Client: The target is an acyl carrier protein from Eubacteriales. Its sequence is: MSQEIEFKNIVAQYSKVKPEEMTGEMRFREDLGFTSLDFMSFLGELEDTFDIELDENEVTKITTLEEALKLLEELQ

My starting binder is a nanobody, numbered sequentially along the chain rather than by an antibody scheme: QVQLVESGGGLVQAGGSLRLSCAASERTDIIFTMGWFRQAPGKEREFVAAIKRSRGRTDYADSVKGRFTISRDNNKNTISLQMNSLKPEDTAVYYCAAYVLVEWGDGFKVSIHWGQGTQVTVSS

Backbone model:
């Protein structure tokens, strides 16, 4: 399973948008409907799944799916 | 709004120990990181220690490594700072800080909330 597919499956736990319909420019809050609590939970699951650690500076750089995926790839 | 209440400050002899506590309440589900800063008279506020909520990773200022230990109590909303081998230069007001995730524009950002501070005085 590709890392991008696995990433989108995690996103889908918090959104009605299906993984196959997700595009890189979709925003977590405005397009995918994440609340602050959803985003916190998502970040924790991302860290656990991909064995990475996100700090407050990195989190502020994430608005869209492609931004999060790029950061994920950089931290591995 | 997140509320932060510090406790445990006081007067102690050099070489002694103190334990600070900080309890967070209200909207604690959006706290990303908690930690401690300090400000001595006439100096800038400086970082002391931090602990991440989700994975518990800790970070320390070089000046306190090996002497101070930050920990999270069984309640994830309370952190402590165990301060050992205290020196007069540790004298400062110690502030609890919470890094919180807030809605901003079409996304999210991290904002810092501060406690009122607790005085630590280390006598020689």
């Amino acid at each position: 399973m590709s890392q991008e597919i696995e990433f989108k499956n995690i996103v889908a736990q918090y959104s009605k948008v299906k993984p196959e319909e997700m595009t890189g420019e979709m925003r977590f809050r405005e397009d995918l409907g994440f609340t602050s609590l959803d985003f916190m939970s998502f970040l924790g699951e991302l860290e656990d799944t991909f064995d990475i650690e996100l700090d407050e500076n990195e989190v502020t750089k994430i608005t869209t799916l492609e931004e999060a995926l790029k950061l994920l790839e950089e931290l591995q | 709004q997140v509320q932060l209440v510090e406790s445990g400050g006081g007067l102690v002899q050099a070489g002694g120990s103190l334990r600070l506590s900080c309890a967070a309440s209200e909207r604690t589900d959006i706290i990303f990181t908690m930690g401690w800063f300090r400000q001595a008279p006439g100096k800038e506020r400086e970082f002391v220690a931090a602990i991440k909520r989700s994975r518990g990773r800790t970070d320390y200022a070089d000046s306190v490594k090996g002497r101070f230990t930050i920990s999270r109590d069984n309640n994830k909303n309370t952190i402590s700072l165990q301060m050992n081998s205290l020196k007069p230069e540790d004298t400062a007001v110690y502030y609890c800080a919470a890094y919180v995730l807030v809605e901003w524009g079409d996304g999210f950002k991290v904002s810092i909330h501060w406690g009122q501070g607790t005085q630590v005085t280390v006598s020689s």

What is the site like?

Consultant: It spans helices and loops, with hydrophobic target residues such as Phe39, Met40 and Val59, an acidic stretch from Glu47 to Glu56, and the basic Arg27 and Arg29. Every structure and binding change discussed here is computed, with no measurement to confirm it.

Client: Binder Phe32, in CDR1, rests against target Met40, Asp55, Glu56 and Val59. Is p.Phe32His good or bad for binding?

Consultant: Bad, by prediction. The variant cannot be placed reliably on the target, so its contacts are unknown. A polar ring may suit Met40 and Val59 poorly.

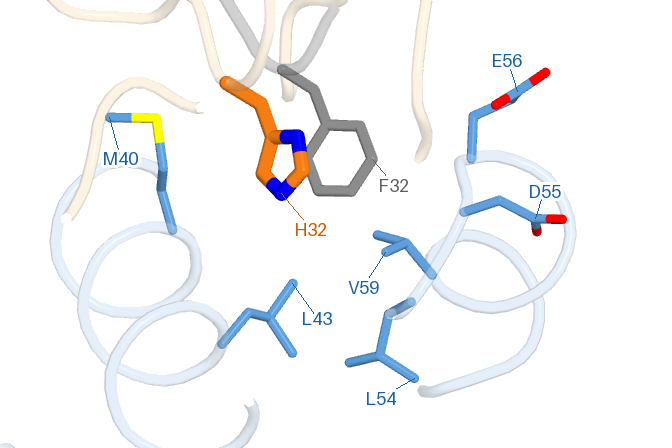
The p.Phe32His site near target Met40, Asp55, Glu56 and Val59, with the old side chain gray, the new one orange and target residues blue. Throughout, dashed lines are the polar contacts of just the one model drawn; the text goes by what most predictions agree on, which may be fewer bonds.

Client: In CDR2, binder Ser54 hydrogen-bonds to target Glu47. If we swap in p.Ser54His, does the binder hold on any differently?

Consultant: Yes, it is predicted to hold on far better. Histidine lies against target Gly44, Glu47 and Asp48, hydrogen-bonding to the Gly44 backbone and to Asp48. It probably fills space that serine cannot reach. This becomes the working design.

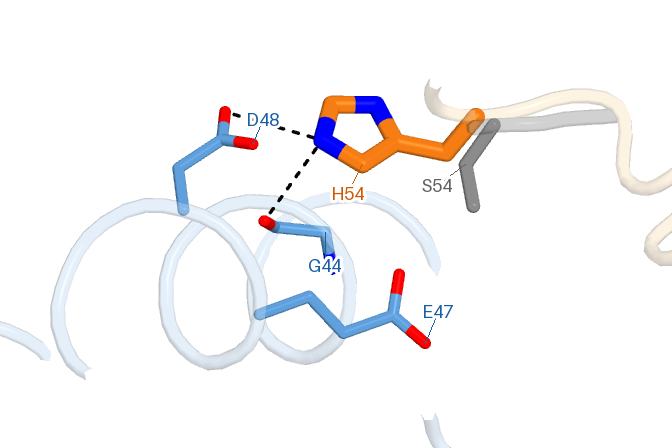
p.Ser54His with target Gly44, Glu47 and Asp48.

Client: Binder Phe108, in CDR3, nestles among target Arg29, Phe34, Thr35, Ser36 and Phe39. Does p.Phe108Tyr enhance binding?

Consultant: No, it reduces predicted binding. Tyrosine hydrogen-bonds to the target backbone at Phe34 and Thr35, but no longer packs against Phe34. Those bonds may not repay the cost of burying a hydroxyl.

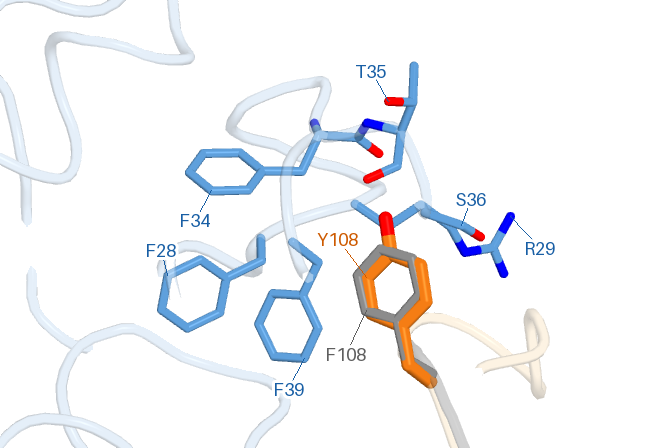
p.Phe108Tyr with target Arg29, Phe34, Thr35, Ser36 and Phe39.

Client: Binder Asp106, also in CDR3, touches target Glu30 and forms a salt bridge with Arg27. Does p.Asp106Asn improve binding?

Consultant: No, it is predicted to be roughly neutral, so Asp106 stays. Asparagine keeps only the Glu30 contact. The bridge may be worth little, or its loss may be offset by less repulsion from Glu30.

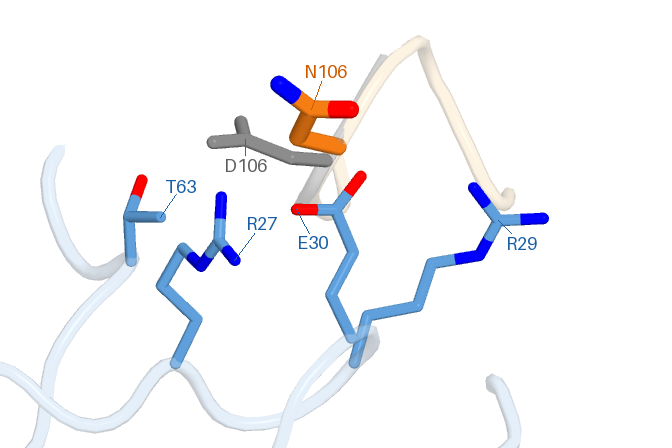
p.Asp106Asn with target Arg27 and Glu30.

Client: Next door, binder Gly105 hydrogen-bonds through its backbone to target Arg29. Which direction does affinity move with p.Gly105Asp?

Consultant: Predicted affinity stays about where it is, and we keep glycine. The backbone bond persists, while the added acid forms no salt bridge with Arg29, which may be why nothing is gained.

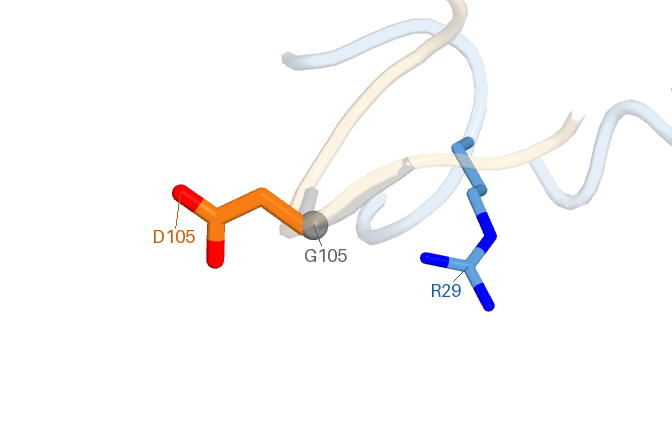
p.Gly105Asp with target Arg29.

Client: In the working design, binder Arg55 in CDR2 forms salt bridges with target Asp48, Asp51 and Glu53, and hydrogen-bonds to the Glu47 and Ile52 backbone. Is p.Arg55Tyr good or bad?

Consultant: Very bad for predicted binding. Tyrosine hydrogen-bonds to Asp48 and the Glu47 backbone, but the bridges vanish, as do those from binder Lys52 to target Glu47 and Glu53. This acidic patch seems to need positive charge.

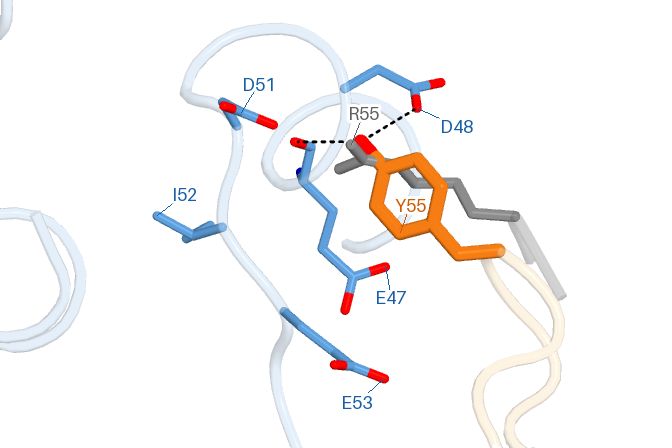
p.Arg55Tyr with target Glu47, Asp48, Asp51, Ile52 and Glu53.

Client: Binder Phe32 now contacts target Met40, Leu54, Asp55 and Val59. With p.Phe32Tyr, does the hold change?

Consultant: Yes, the binder is expected to hold on less well. Tyrosine keeps Val59 and hydrogen-bonds to the Leu54 backbone but leaves Met40, and binder Arg55 loses its bridge to target Glu53. The hydroxyl probably shifts the ring from its hydrophobic seat.

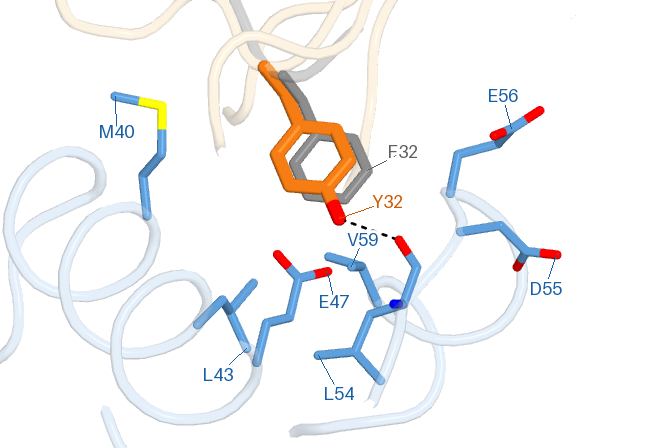
p.Phe32Tyr with target Met40, Leu54, Asp55 and Val59.

Client: Binder Gly107, in CDR3, only grazes target Arg29 and Thr63. Does p.Gly107Asn enhance binding?

Consultant: No, modelled binding falls. Asparagine meets Thr63 and hydrogen-bonds to it, and binder Phe108 reaches target Phe28, while binder Asp106 loses packing against target Arg27. These contacts do not clearly explain the decline.

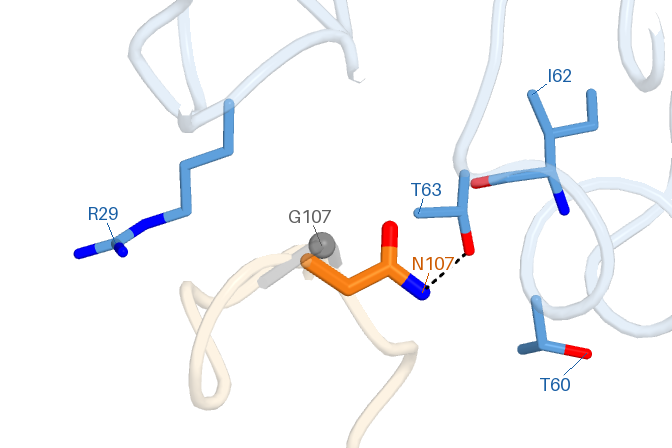
p.Gly107Asn with target Arg29 and Thr63.

Client: Back at binder Gly105, with its backbone bond to target Arg29, does p.Gly105Gln improve binding?

Consultant: No, the prediction is roughly neutral, and glycine stays. Glutamine, like aspartate, keeps that bond and adds nothing, suggesting that the backbone does the work here.

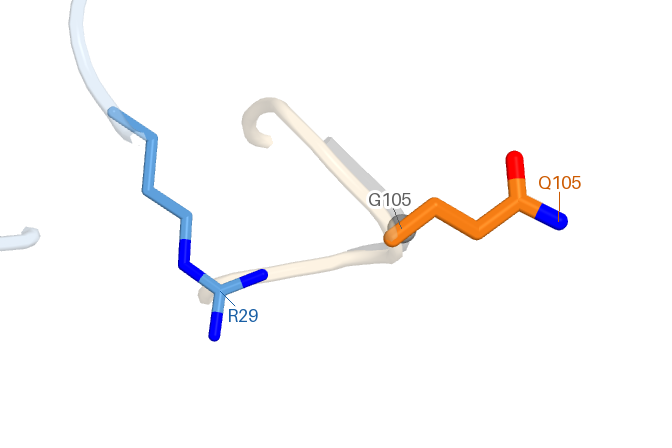
p.Gly105Gln with target Arg29.

Client: Binder Glu103, in CDR3, lies against target Arg29 in a salt bridge. Which way does affinity move with p.Glu103Trp?

Consultant: Downward, as computed. Tryptophan covers target Arg29, Phe34 and Thr35, but the wider contact apparently cannot replace the charge pairing.

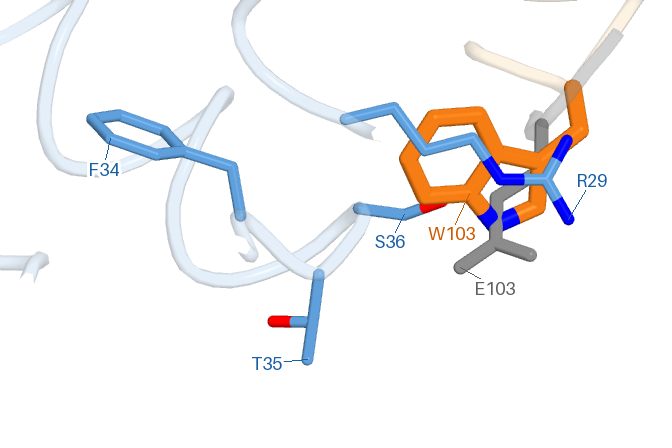
p.Glu103Trp with target Arg29, Phe34 and Thr35.

Client: Binder Val110, in CDR3, sits against target Glu56, Val59 and Thr60. Is p.Val110Tyr good or bad?

Consultant: It is predicted to be very bad. Tyrosine touches the same residues, and binder Thr33 gains a hydrogen bond to target Glu56. However, binder Phe32 loses target Asp55, and binder Lys52 loses its bridge to target Glu47. The bulky ring may push the surrounding interface out of register.

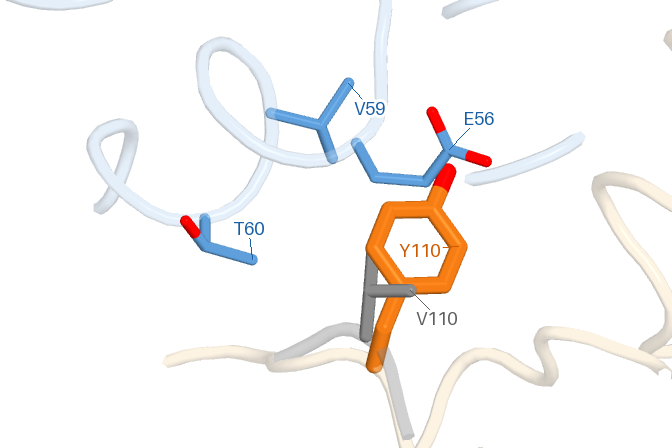
p.Val110Tyr with target Glu56, Val59 and Thr60.

Client: If we swap in p.Phe32Val, replacing the ring that spans target Met40, Leu54, Asp55 and Val59, is the hold any different?

Consultant: Yes, the predicted hold weakens. Valine reaches only Met40, and binder Lys52 and Arg55 both lose salt bridges. Hydrophobicity without the ring's reach seems insufficient.

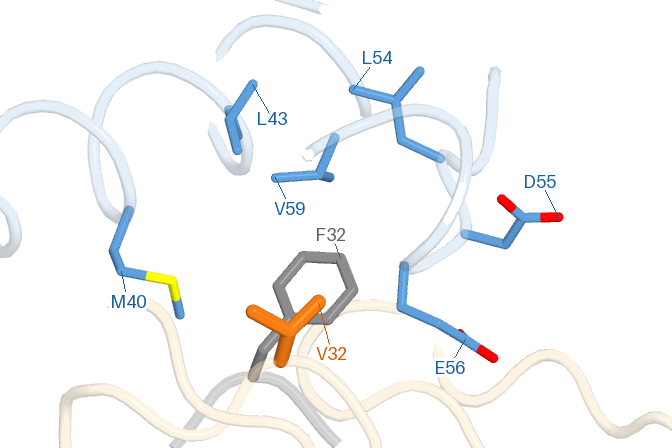
p.Phe32Val with target Met40, Leu54, Asp55 and Val59.

Client: Binder Phe108 still fits between target Arg29, Phe34 to Ser36, and Phe39. Does p.Phe108Leu enhance binding?

Consultant: No, it sharply reduces predicted binding. Leucine touches just target Phe39 and Val59, and binder Lys52 trades its bonds to target Glu47, Glu53 and Leu54 for a bridge to Glu56. Taken with the tyrosine variant, this suggests a pocket suited to a plain aromatic ring.

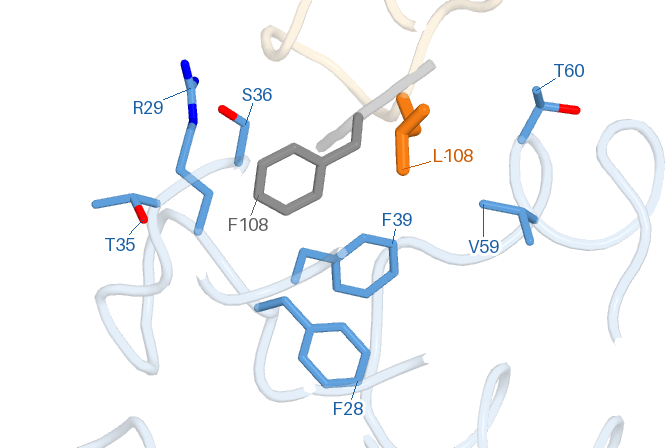
p.Phe108Leu with target Arg29, Thr35, Ser36, Phe39 and Val59.

Client: Returning to binder Val110, against target Glu56, Val59 and Thr60, does p.Val110Ile improve binding?

Consultant: Yes, according to the prediction, and it joins His54 in the working design. Isoleucine keeps the same partners, while binder Ile30 meets target Ser36 and binder Thr33 hydrogen-bonds to target Glu56. That bond also appears with tyrosine, so a likelier explanation is that a little extra bulk fits snugly where a ring is too much.

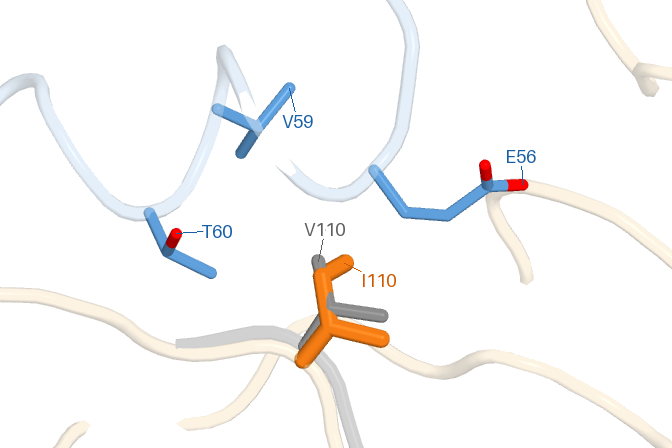
p.Val110Ile with target Glu56, Val59 and Thr60.

Client: Binder Phe32 now touches target Met40, Leu54, Asp55, Glu56 and Val59. Where does affinity go with p.Phe32Ile?

Consultant: Steeply downward in the model. Isoleucine, like valine, retains only Met40. A branched side chain probably cannot span the surface that the flat ring covers.

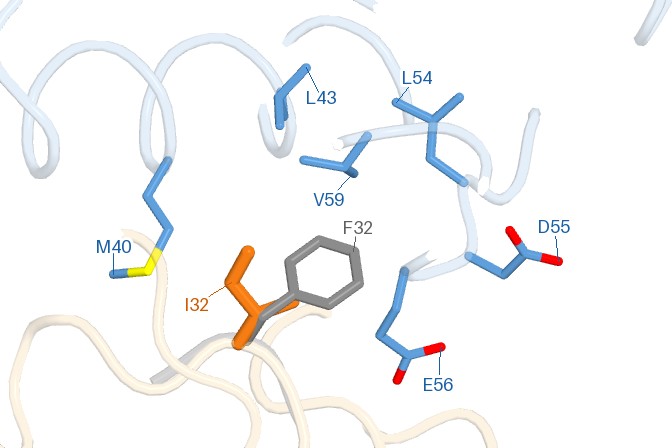
p.Phe32Ile with target Met40, Leu54, Asp55, Glu56 and Val59.

Client: Binder Gly107 now just brushes target Arg29. Is p.Gly107Arg good or bad for binding?

Consultant: Good, by prediction, so we carry it forward. Arginine leans against target Thr63, binder Phe108 reaches target Phe28, and binder Leu101 meets target Ser36 as binder Ile30 and Glu103 let go of it. Asparagine also brings the Thr63 and Phe28 contacts, so they alone cannot explain the gain. Arginine's flexibility or its charge near an acidic target may help, though it forms no salt bridge.

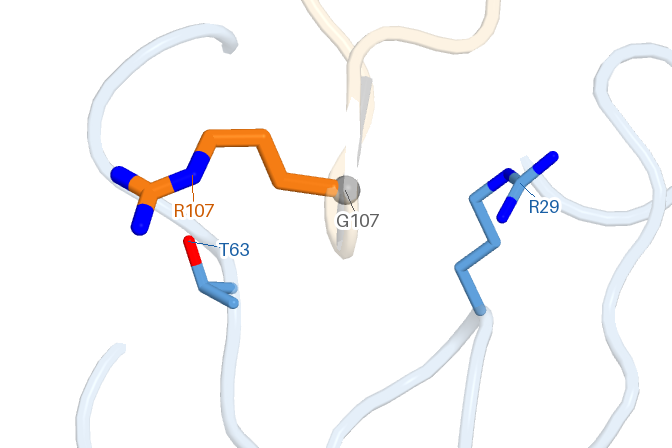
p.Gly107Arg with target Arg29 and Thr63.

Client: Which design is best overall?

Consultant: The one combining p.Ser54His, p.Val110Ile and p.Gly107Arg. It is predicted to bind far better than the starting nanobody, with a confidently modelled interface. Its sequence is: QVQLVESGGGLVQAGGSLRLSCAASERTDIIFTMGWFRQAPGKEREFVAAIKRHRGRTDYADSVKGRFTISRDNNKNTISLQMNSLKPEDTAVYYCAAYVLVEWGDRFKISIHWGQGTQVTVSS

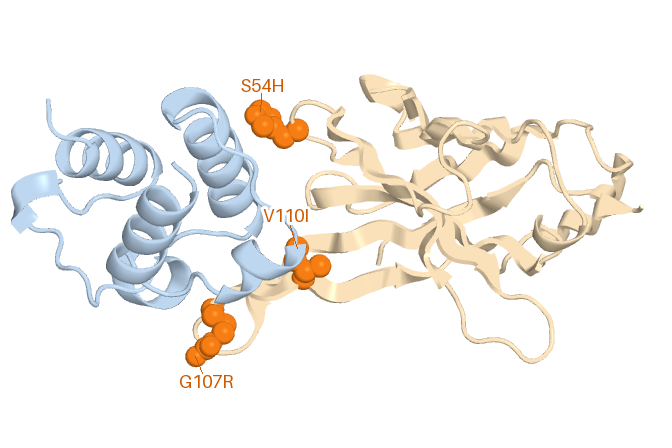
The whole final complex, with the target pale blue, the binder pale orange and the changed side chains as orange spheres.

Client: So what does this target want from a binder?

Consultant: The predictions favor phenylalanine at binder position 32, across target Met40, Leu54 and Val59, and at 108, beside target Phe34 and Phe39. They favor positive charge facing the target's acidic stretch, supplied by binder Arg55 and Lys52, with histidine at 54 reaching target Gly44 and Asp48. Binder Glu103 suits target Arg29, isoleucine at 110 suits target Val59, and arginine at 107 does well near target Thr63. Binder positions 105 and 106 tolerate the changes tried, without benefit.

The predictions argue against making either phenylalanine more polar or aliphatic, replacing binder Arg55 or Glu103 with an uncharged ring, and putting tyrosine at 110 or asparagine at 107. Above all, avoid treating a new hydrogen bond as progress when it costs packing or charge pairing.